# Side-chain preferences at the interface between a nanobody and a (2Fe-2S)-binding protein

The target, a (2Fe-2S)-binding protein, has the sequence: MKKIEFELNGKDVAIEVEPGELLLDVLRERFRLTGTKRGCEVGECGACTVLLDGEPTTSCLLLAELVDGKSVTTIEALSSGTELHPVQQAFVEEGAVQCGFCTPGMILSALALLRKNPYPSREEIKRGLSGNFCRCGAYEHIIRAVQKAGRVMAENKVSSR

The starting binder, a nanobody of 124 residues, has the sequence: QVQLVESGGSLVQPGGSLRLSCAASGRTFSYYAMGWFRQAPGKEREFVAAINWNGGSTNYADSAKGRFTLSRDNTKNTVYLQMNSLKPDDTAVYYCAASALPIPRRREEFYDYWGQGTQVTVSS

The predicted pose of the binder on its target:
Amino acid sequence: MKKIEFELNGKDVAIEVEPGELLLDVLRERFRLTGTKRGCEVGECGACTVLLDGEPTTSCLLLAELVDGKSVTTIEALSSGTELHPVQQAFVEEGAVQCGFCTPGMILSALALLRKNPYPSREEIKRGLSGNFCRCGAYEHIIRAVQKAGRVMAENKVSSR
Amino acid sequence: QVQLVESGGSLVQPGGSLRLSCAASGRTFSYYAMGWFRQAPGKEREFVAAINWNGGSTNYADSAKGRFTLSRDNTKNTVYLQMNSLKPDDTAVYYCAASALPIPRRREEFYDYWGQGTQVTVSS
């Protein structure tokens, strides 16, 4: 057992982990943060995407002991009462949420992209989300949602709901 | 032109109180996490407090817990840091910062926009 300490969704946490224990399992089973989805578990689908130090990372392949001293952000961090974050709202408004399985990973990847570039081109969005696979075929809707969210977050206006 | 402008820095006596404000212009930061950092002479800039995009979650440095309160008014595009029970060790330039990652983060590399700072001096 190894004690690790890290920032999880803005809070300092400490936990003992076994060698080989994966971050996906720690998040889901120990912290009860089930918004991070199990998918292929071999790094191909991106359903398990979290932000590690602000960057999209597949949690199903990351040893939990390696997050010691780092920051992890999951989709639950966007929850704040009944209010949706602009990225979540844009996904809903543009019809980018269908089965919902890929959505948490897509939203986190979109946040990371929009932090670096609030006005991404279609091609930049494709590259920024290339680690996230959507079987439901919502790709065009996702591109529109990301562009809408970027505009809303960057402009001096309150978005409509 | 995006700007964060801190105000409210002053000279106060130990045990006193002070309220810092950070007003944003040129862009709304209603969907951004906002933070306060400080830098004492000869020291590295350190985290003080941060608040998530809509005010529902806050994060405080150990040195600030119980004495400082961070709040935000998104209709005024402004965040406030209420500082109570001030100590000489709180003397520093206080900086406001904003991050497009919407949760309260402790590391300064996650903050994309910075103000120019306001001086707080605690001395008798």

Residues are numbered sequentially along each chain, without an antibody numbering scheme. All structures and effects on binding described here are computed rather than measured.

## The site

In the starting model, all three binding loops of the nanobody meet the target. CDR1 lies against target P86 and the stretch from V152 to N156, while CDR2 reaches target G10, S80 and E83 to H85. CDR3 spans the helical residues A77, L78, L111 and R115 and forms salt bridges with the acidic E7, D12 and D53.

Each variant is compared with its parent sequence, the best design available at that point. Substitutions always refer to the binder and arrive in pairs, so an outcome belongs to the pair.

## CDR1 and CDR3 around target P86, D53 and R115

Modeling suggests that, with G26→L and F110→Y, the binder loses much of its affinity for the target. In the parent, G26 of CDR1 only grazes target N156, and F110 of CDR3 rests against target D53. The variant has no reliable bound structure, so its contacts cannot explain the loss. Leucine may restrict a backbone that needs the flexibility of glycine. Neither substitution is kept.

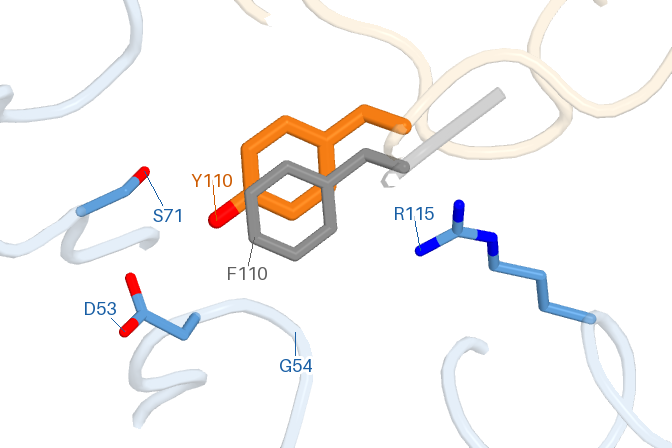
F110→Y beside target D53, G54, S71 and R115, with the old side chain in gray, the new one in orange and target residues in blue. These views use one predicted model apiece and draw its polar contacts as dashes; the description keeps to bonds found in a majority of the models.

The variant with Y31→D and L101→F is predicted to be a far looser binder than its parent. Y31 of CDR1 normally covers target P86, V152 and M153, and L101 of CDR3 lies against target R115. No dependable complex emerges, but aspartate plausibly brings a charge onto a nonpolar patch, while phenylalanine may be too bulky at 101. The parent sequence stands.

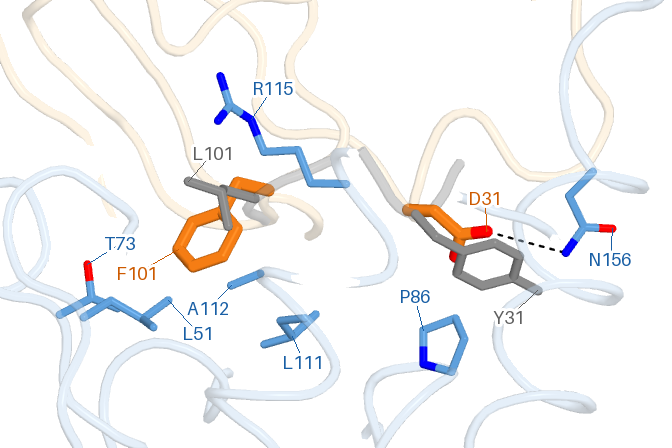
Y31→D and L101→F with nearby target residues, including L51, P86, L111 and R115.

The pair P104→V and Y111→F, both in CDR3, seems to hurt predicted binding. Valine packs on target G10, which proline only brushed, and position 111 remains at the fringe of target R115. Elsewhere, binder R105 loses its salt bridge to E7, Y32 its packing on M153, and N54 its hydrogen bond to the S80 backbone. These losses may outweigh the small local gain, and the pair is dropped.

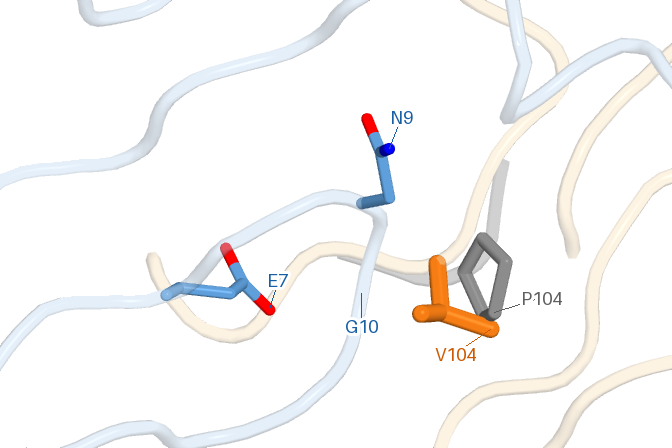
P104→V beside target E7, N9 and G10.

With Y31→L and L101→T, the modeled grip on the target loosens sharply. The variant cannot be placed with confidence. Leucine stays hydrophobic but offers less surface than a ring to the patch around target P86, and threonine is shorter and more polar than the leucine lying against target R115. Either could be responsible, and neither is retained.

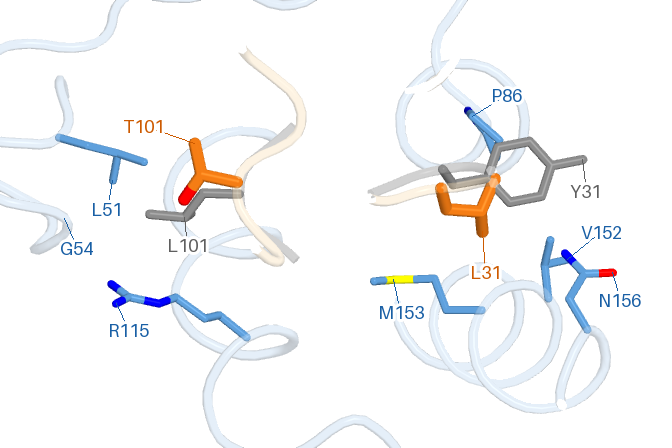
Y31→L and L101→T with target residues including P86, R115, V152 and M153.

The binder with T28→S and F110→Y is expected to bind less avidly than its parent. Y110 hydrogen-bonds to target D53, adds packing on S71 and makes a backbone hydrogen bond to R115. In CDR1, however, S28 still touches target N156 but lacks the backbone hydrogen bond that T28 made, while binder R27 and Y32 lose their packing on A154 and M153. A loosened CDR1 may therefore account for the decline, and the pair is discarded. F110→Y fares worse alongside G26→L, which suggests that leucine at 26 contributes to that earlier loss.

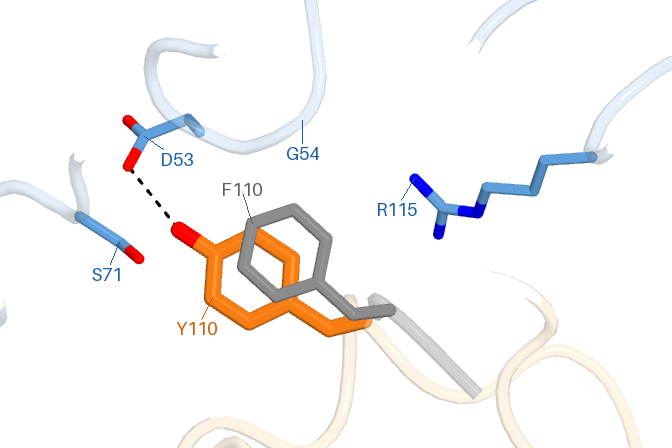
F110→Y among target D53, G54, S71 and R115.

The variant with Y31→F and I103→S is predicted to bind more tightly than its parent. F31 keeps target P86 and M153, exchanges V152 for H85 and L111, and forms a backbone hydrogen bond to H85. Without its hydroxyl, the ring can plausibly settle further into this largely nonpolar patch. Binder T28 shifts its packing from target N156 to V152, and G26 pairs with the N156 backbone.

In CDR3, S103 retains target N9 but gives up the contacts of isoleucine with T73 and A77. Binder P102 also loses H85, and N54 its bond to the S80 backbone. The gains center on CDR1, although the two substitutions cannot be separated. This variant becomes the parent sequence.

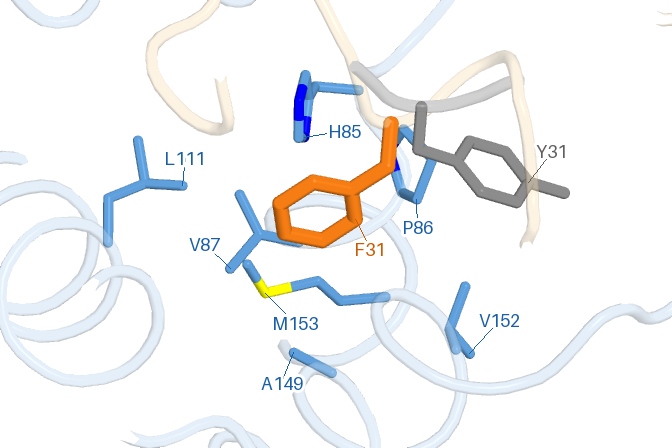
Y31→F with target residues including H85, P86, V87, L111 and M153.

## CDR2 and the CDR3 contacts with target R115

On introducing N59→G and L101→S, the binder is modeled to lose affinity by a wide margin. N59 of CDR2 hydrogen-bonds to the backbone of target G10, and glycine has no side chain to do so. Serine removes most of the nonpolar surface that L101 presents to target R115. Both are plausible costs, but no trustworthy structure distinguishes them, and the parent is unchanged.

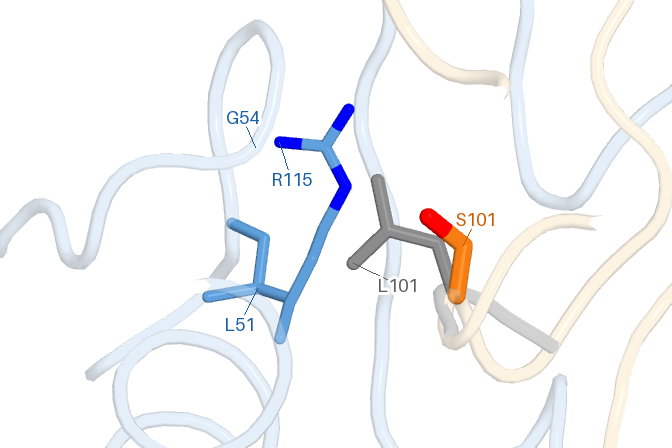
L101→S near target L51, G54 and R115.

The variant with N54→K and E109→F is likewise computed to be much looser than its parent. Binder N54 hydrogen-bonds to target S80 and E83, and the backbone of E109 bonds to target R115. The variant's placement is uncertain. Lysine could complement E83 in charge but may be too long for the geometry of asparagine, while phenylalanine removes a negative charge near R115. Both are set aside.

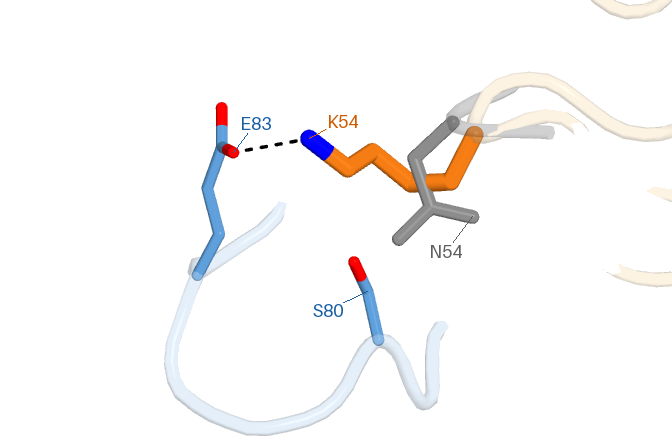
N54→K beside target S80 and E83.

Together, L101→F and F110→V appear to damage predicted binding severely. In the current parent, F110 packs on target D53 and S71, and its backbone bonds to R115, the residue on which L101 rests. The pair thus enlarges one side chain and shrinks another around the same part of the target. Nothing suggests that they compensate, since no credible complex results, and the parent sequence is kept.

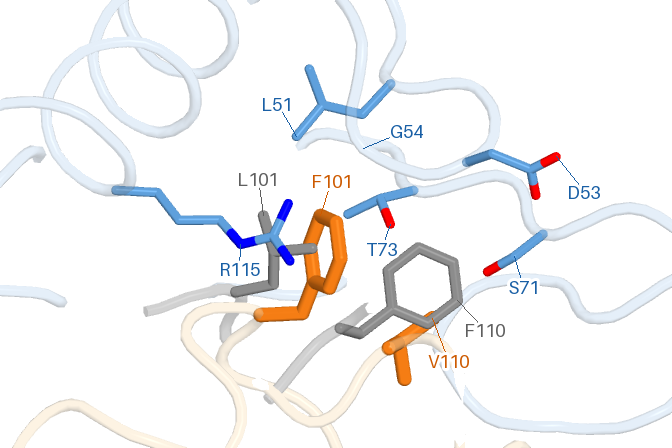
L101→F and F110→V with target residues including D53, G54, S71 and R115.

The predicted grip of the variant with S57→N and L101→V slackens greatly. S57 of CDR2 hydrogen-bonds to target K11 in the parent, and the longer asparagine may not reproduce that bond. Valine preserves hydrophobicity at 101 but is shorter and branches next to the backbone, so leucine's shape may matter as well as its chemistry. Without a reliable structure this remains an inference, and neither change is carried forward.

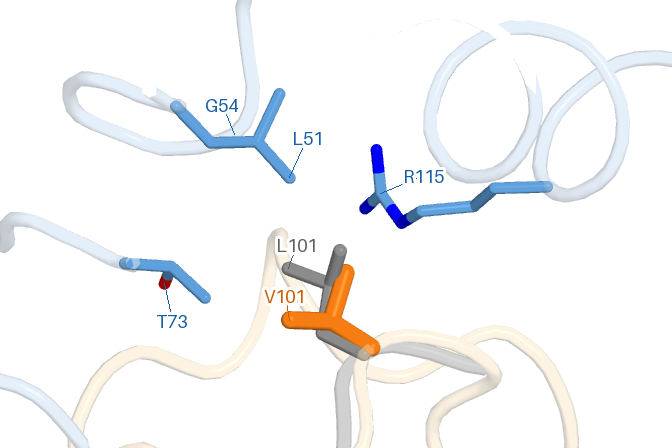
L101→V near target L51, G54, T73 and R115.

## The M153 patch and the edge from target E7 to G10

The binder with Y32→F and P104→A is expected to bind more avidly than its parent. F32 gives up the hydrogen bond from tyrosine to the backbone of target M153 but still packs on that residue, and A104 barely reaches target E7 and G10, whereas proline packed on G10. The gains lie elsewhere: binder F31 now contacts V87, W53 contacts S79, and S103 hydrogen-bonds to the N9 backbone, although R27 loses A154. Alanine may let the loop adjust without the added bulk of the valine tried earlier. Both substitutions enter the parent sequence.

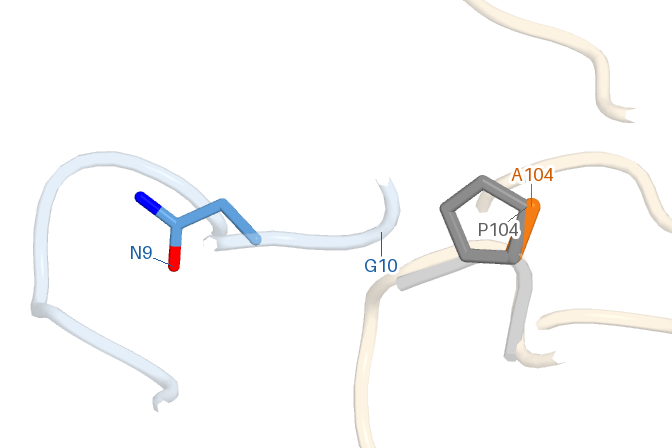
P104→A beside target N9 and G10.

The variant with F31→L and S103→A is predicted to bind far less tightly than its parent. F31 spans target H85, P86, V87, L111 and M153, which leucine would probably cover less fully. Alanine lacks the hydroxyl through which S103 bonds to the backbone of target N9. No confident arrangement is found and the pair is dropped. Leucine at 31 has now accompanied a large predicted loss with different partners, consistent with a preference for a ring.

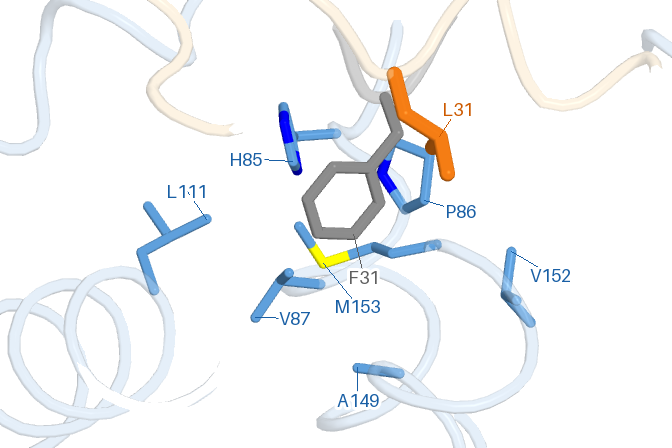
F31→L with target residues including H85, P86, V87, L111 and M153.

Modeling indicates a large loss of affinity upon G26→N and P102→W. Binder G26 only skims target E155, whereas P102 sits against target T73, A77 and L78. The bound structure is unresolved, but tryptophan is probably too large for the space that proline fills, and replacing glycine may again constrain CDR1. The parent sequence remains.

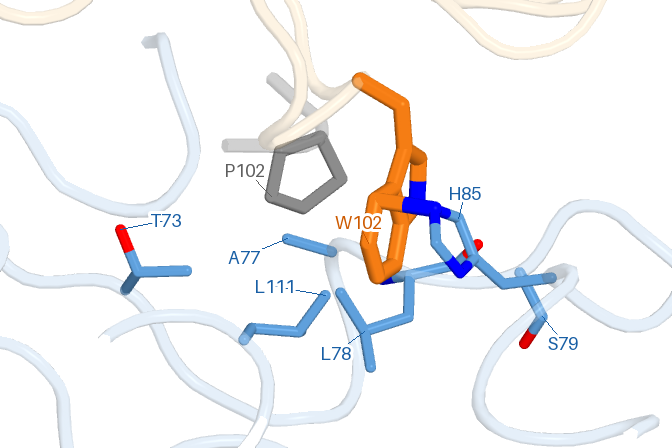
P102→W with target residues including T73, A77, L78 and L111.

The variant with R105→L and Y113→R is computed to be a tighter binder than its parent. L105 simply packs on target E7, giving up arginine's salt bridge to it and hydrogen bonds to S71 and T73. R113 makes no stable contact, where tyrosine had grazed target M153. Binder R106 gains a backbone hydrogen bond to E7, while W53 loses S79 and S103 loses its bond to N9. These contacts do not readily explain the gain, though leucine may be cheaper to bury than a charged side chain. This variant becomes the parent sequence.

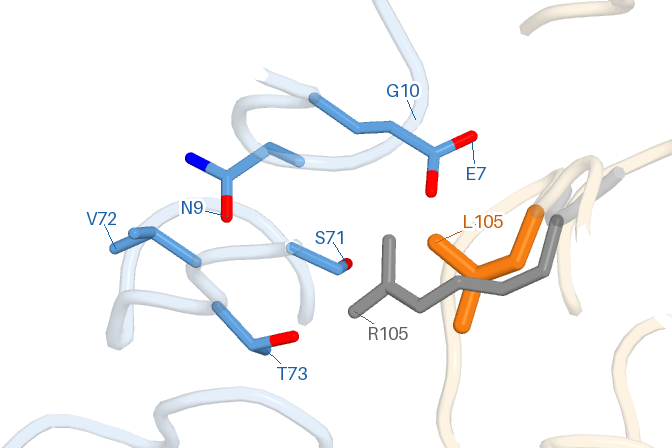
R105→L with target residues including E7, N9, S71 and T73.

The pair L101→F and Y111→L seems, in the calculations, to harm binding greatly. L101 now packs on target G54 as well as R115, while Y111 remains marginal to R115. The variant has no convincing bound structure and is not kept. Every variant that replaces L101 shows a large predicted loss, which points to a close steric fit, although none changes that position alone.

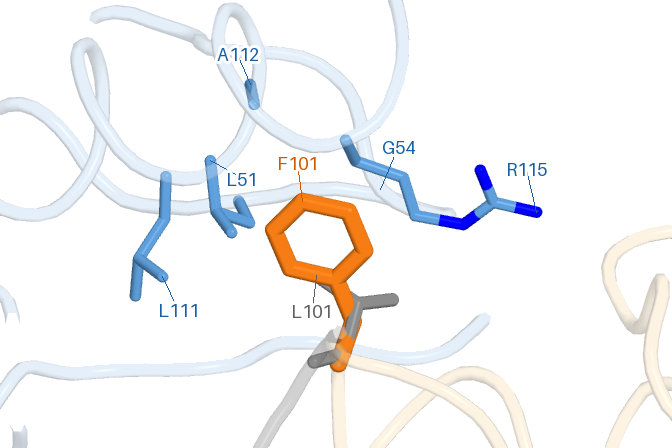
L101→F near target L51, G54, L111, A112 and R115.

## The assembled interface

The best design carries Y31→F, Y32→F, I103→S, P104→A, R105→L and Y113→R. It is predicted to bind far better than the starting nanobody, and its interface is modeled with confidence.

Its sequence is: QVQLVESGGSLVQPGGSLRLSCAASGRTFSFFAMGWFRQAPGKEREFVAAINWNGGSTNYADSAKGRFTLSRDNTKNTVYLQMNSLKPDDTAVYYCAASALPSALRREEFYDRWGQGTQVTVSS

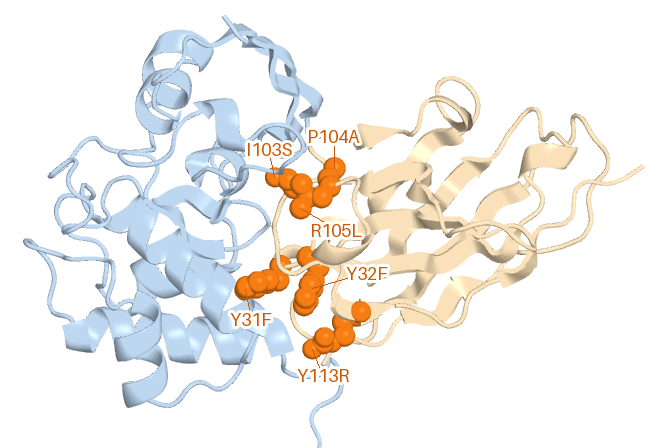
The whole final complex, with the target in pale blue, the binder in pale orange and the side chains that differ from the start as orange spheres.

## What the target asks of a binder

The predictions favor aromatic, nonpolar side chains in CDR1: F31 on the patch formed by target H85, P86, V87, L111 and M153, and F32 on M153. Binder T28 packs on P86 and V152, and R27 forms a salt bridge with E155. In CDR2, the models place W53 across target L78 and E83 to P86, with N54 hydrogen-bonding to S80 and E83, and N59 to the G10 backbone.

In CDR3, they favor leucine at 101 against target G54 and R115, and a compact proline at 102 against T73, A77, L78 and L111. Small residues at 103 and 104 and a leucine at 105 suit the edge from E7 to G10, and F110 covers D53 and S71. Binder R106, R107 and D112 pair with target D12, D53 and R115, though none of these three is varied.

The predictions argue most consistently against replacing L101, and also against aspartate or leucine at 31, tryptophan at 102 and replacing G26, with the caution that each is tested only in a pair. Across these variants, well-fitted side chains appear to count for more than the preservation of every hydrogen bond or salt bridge.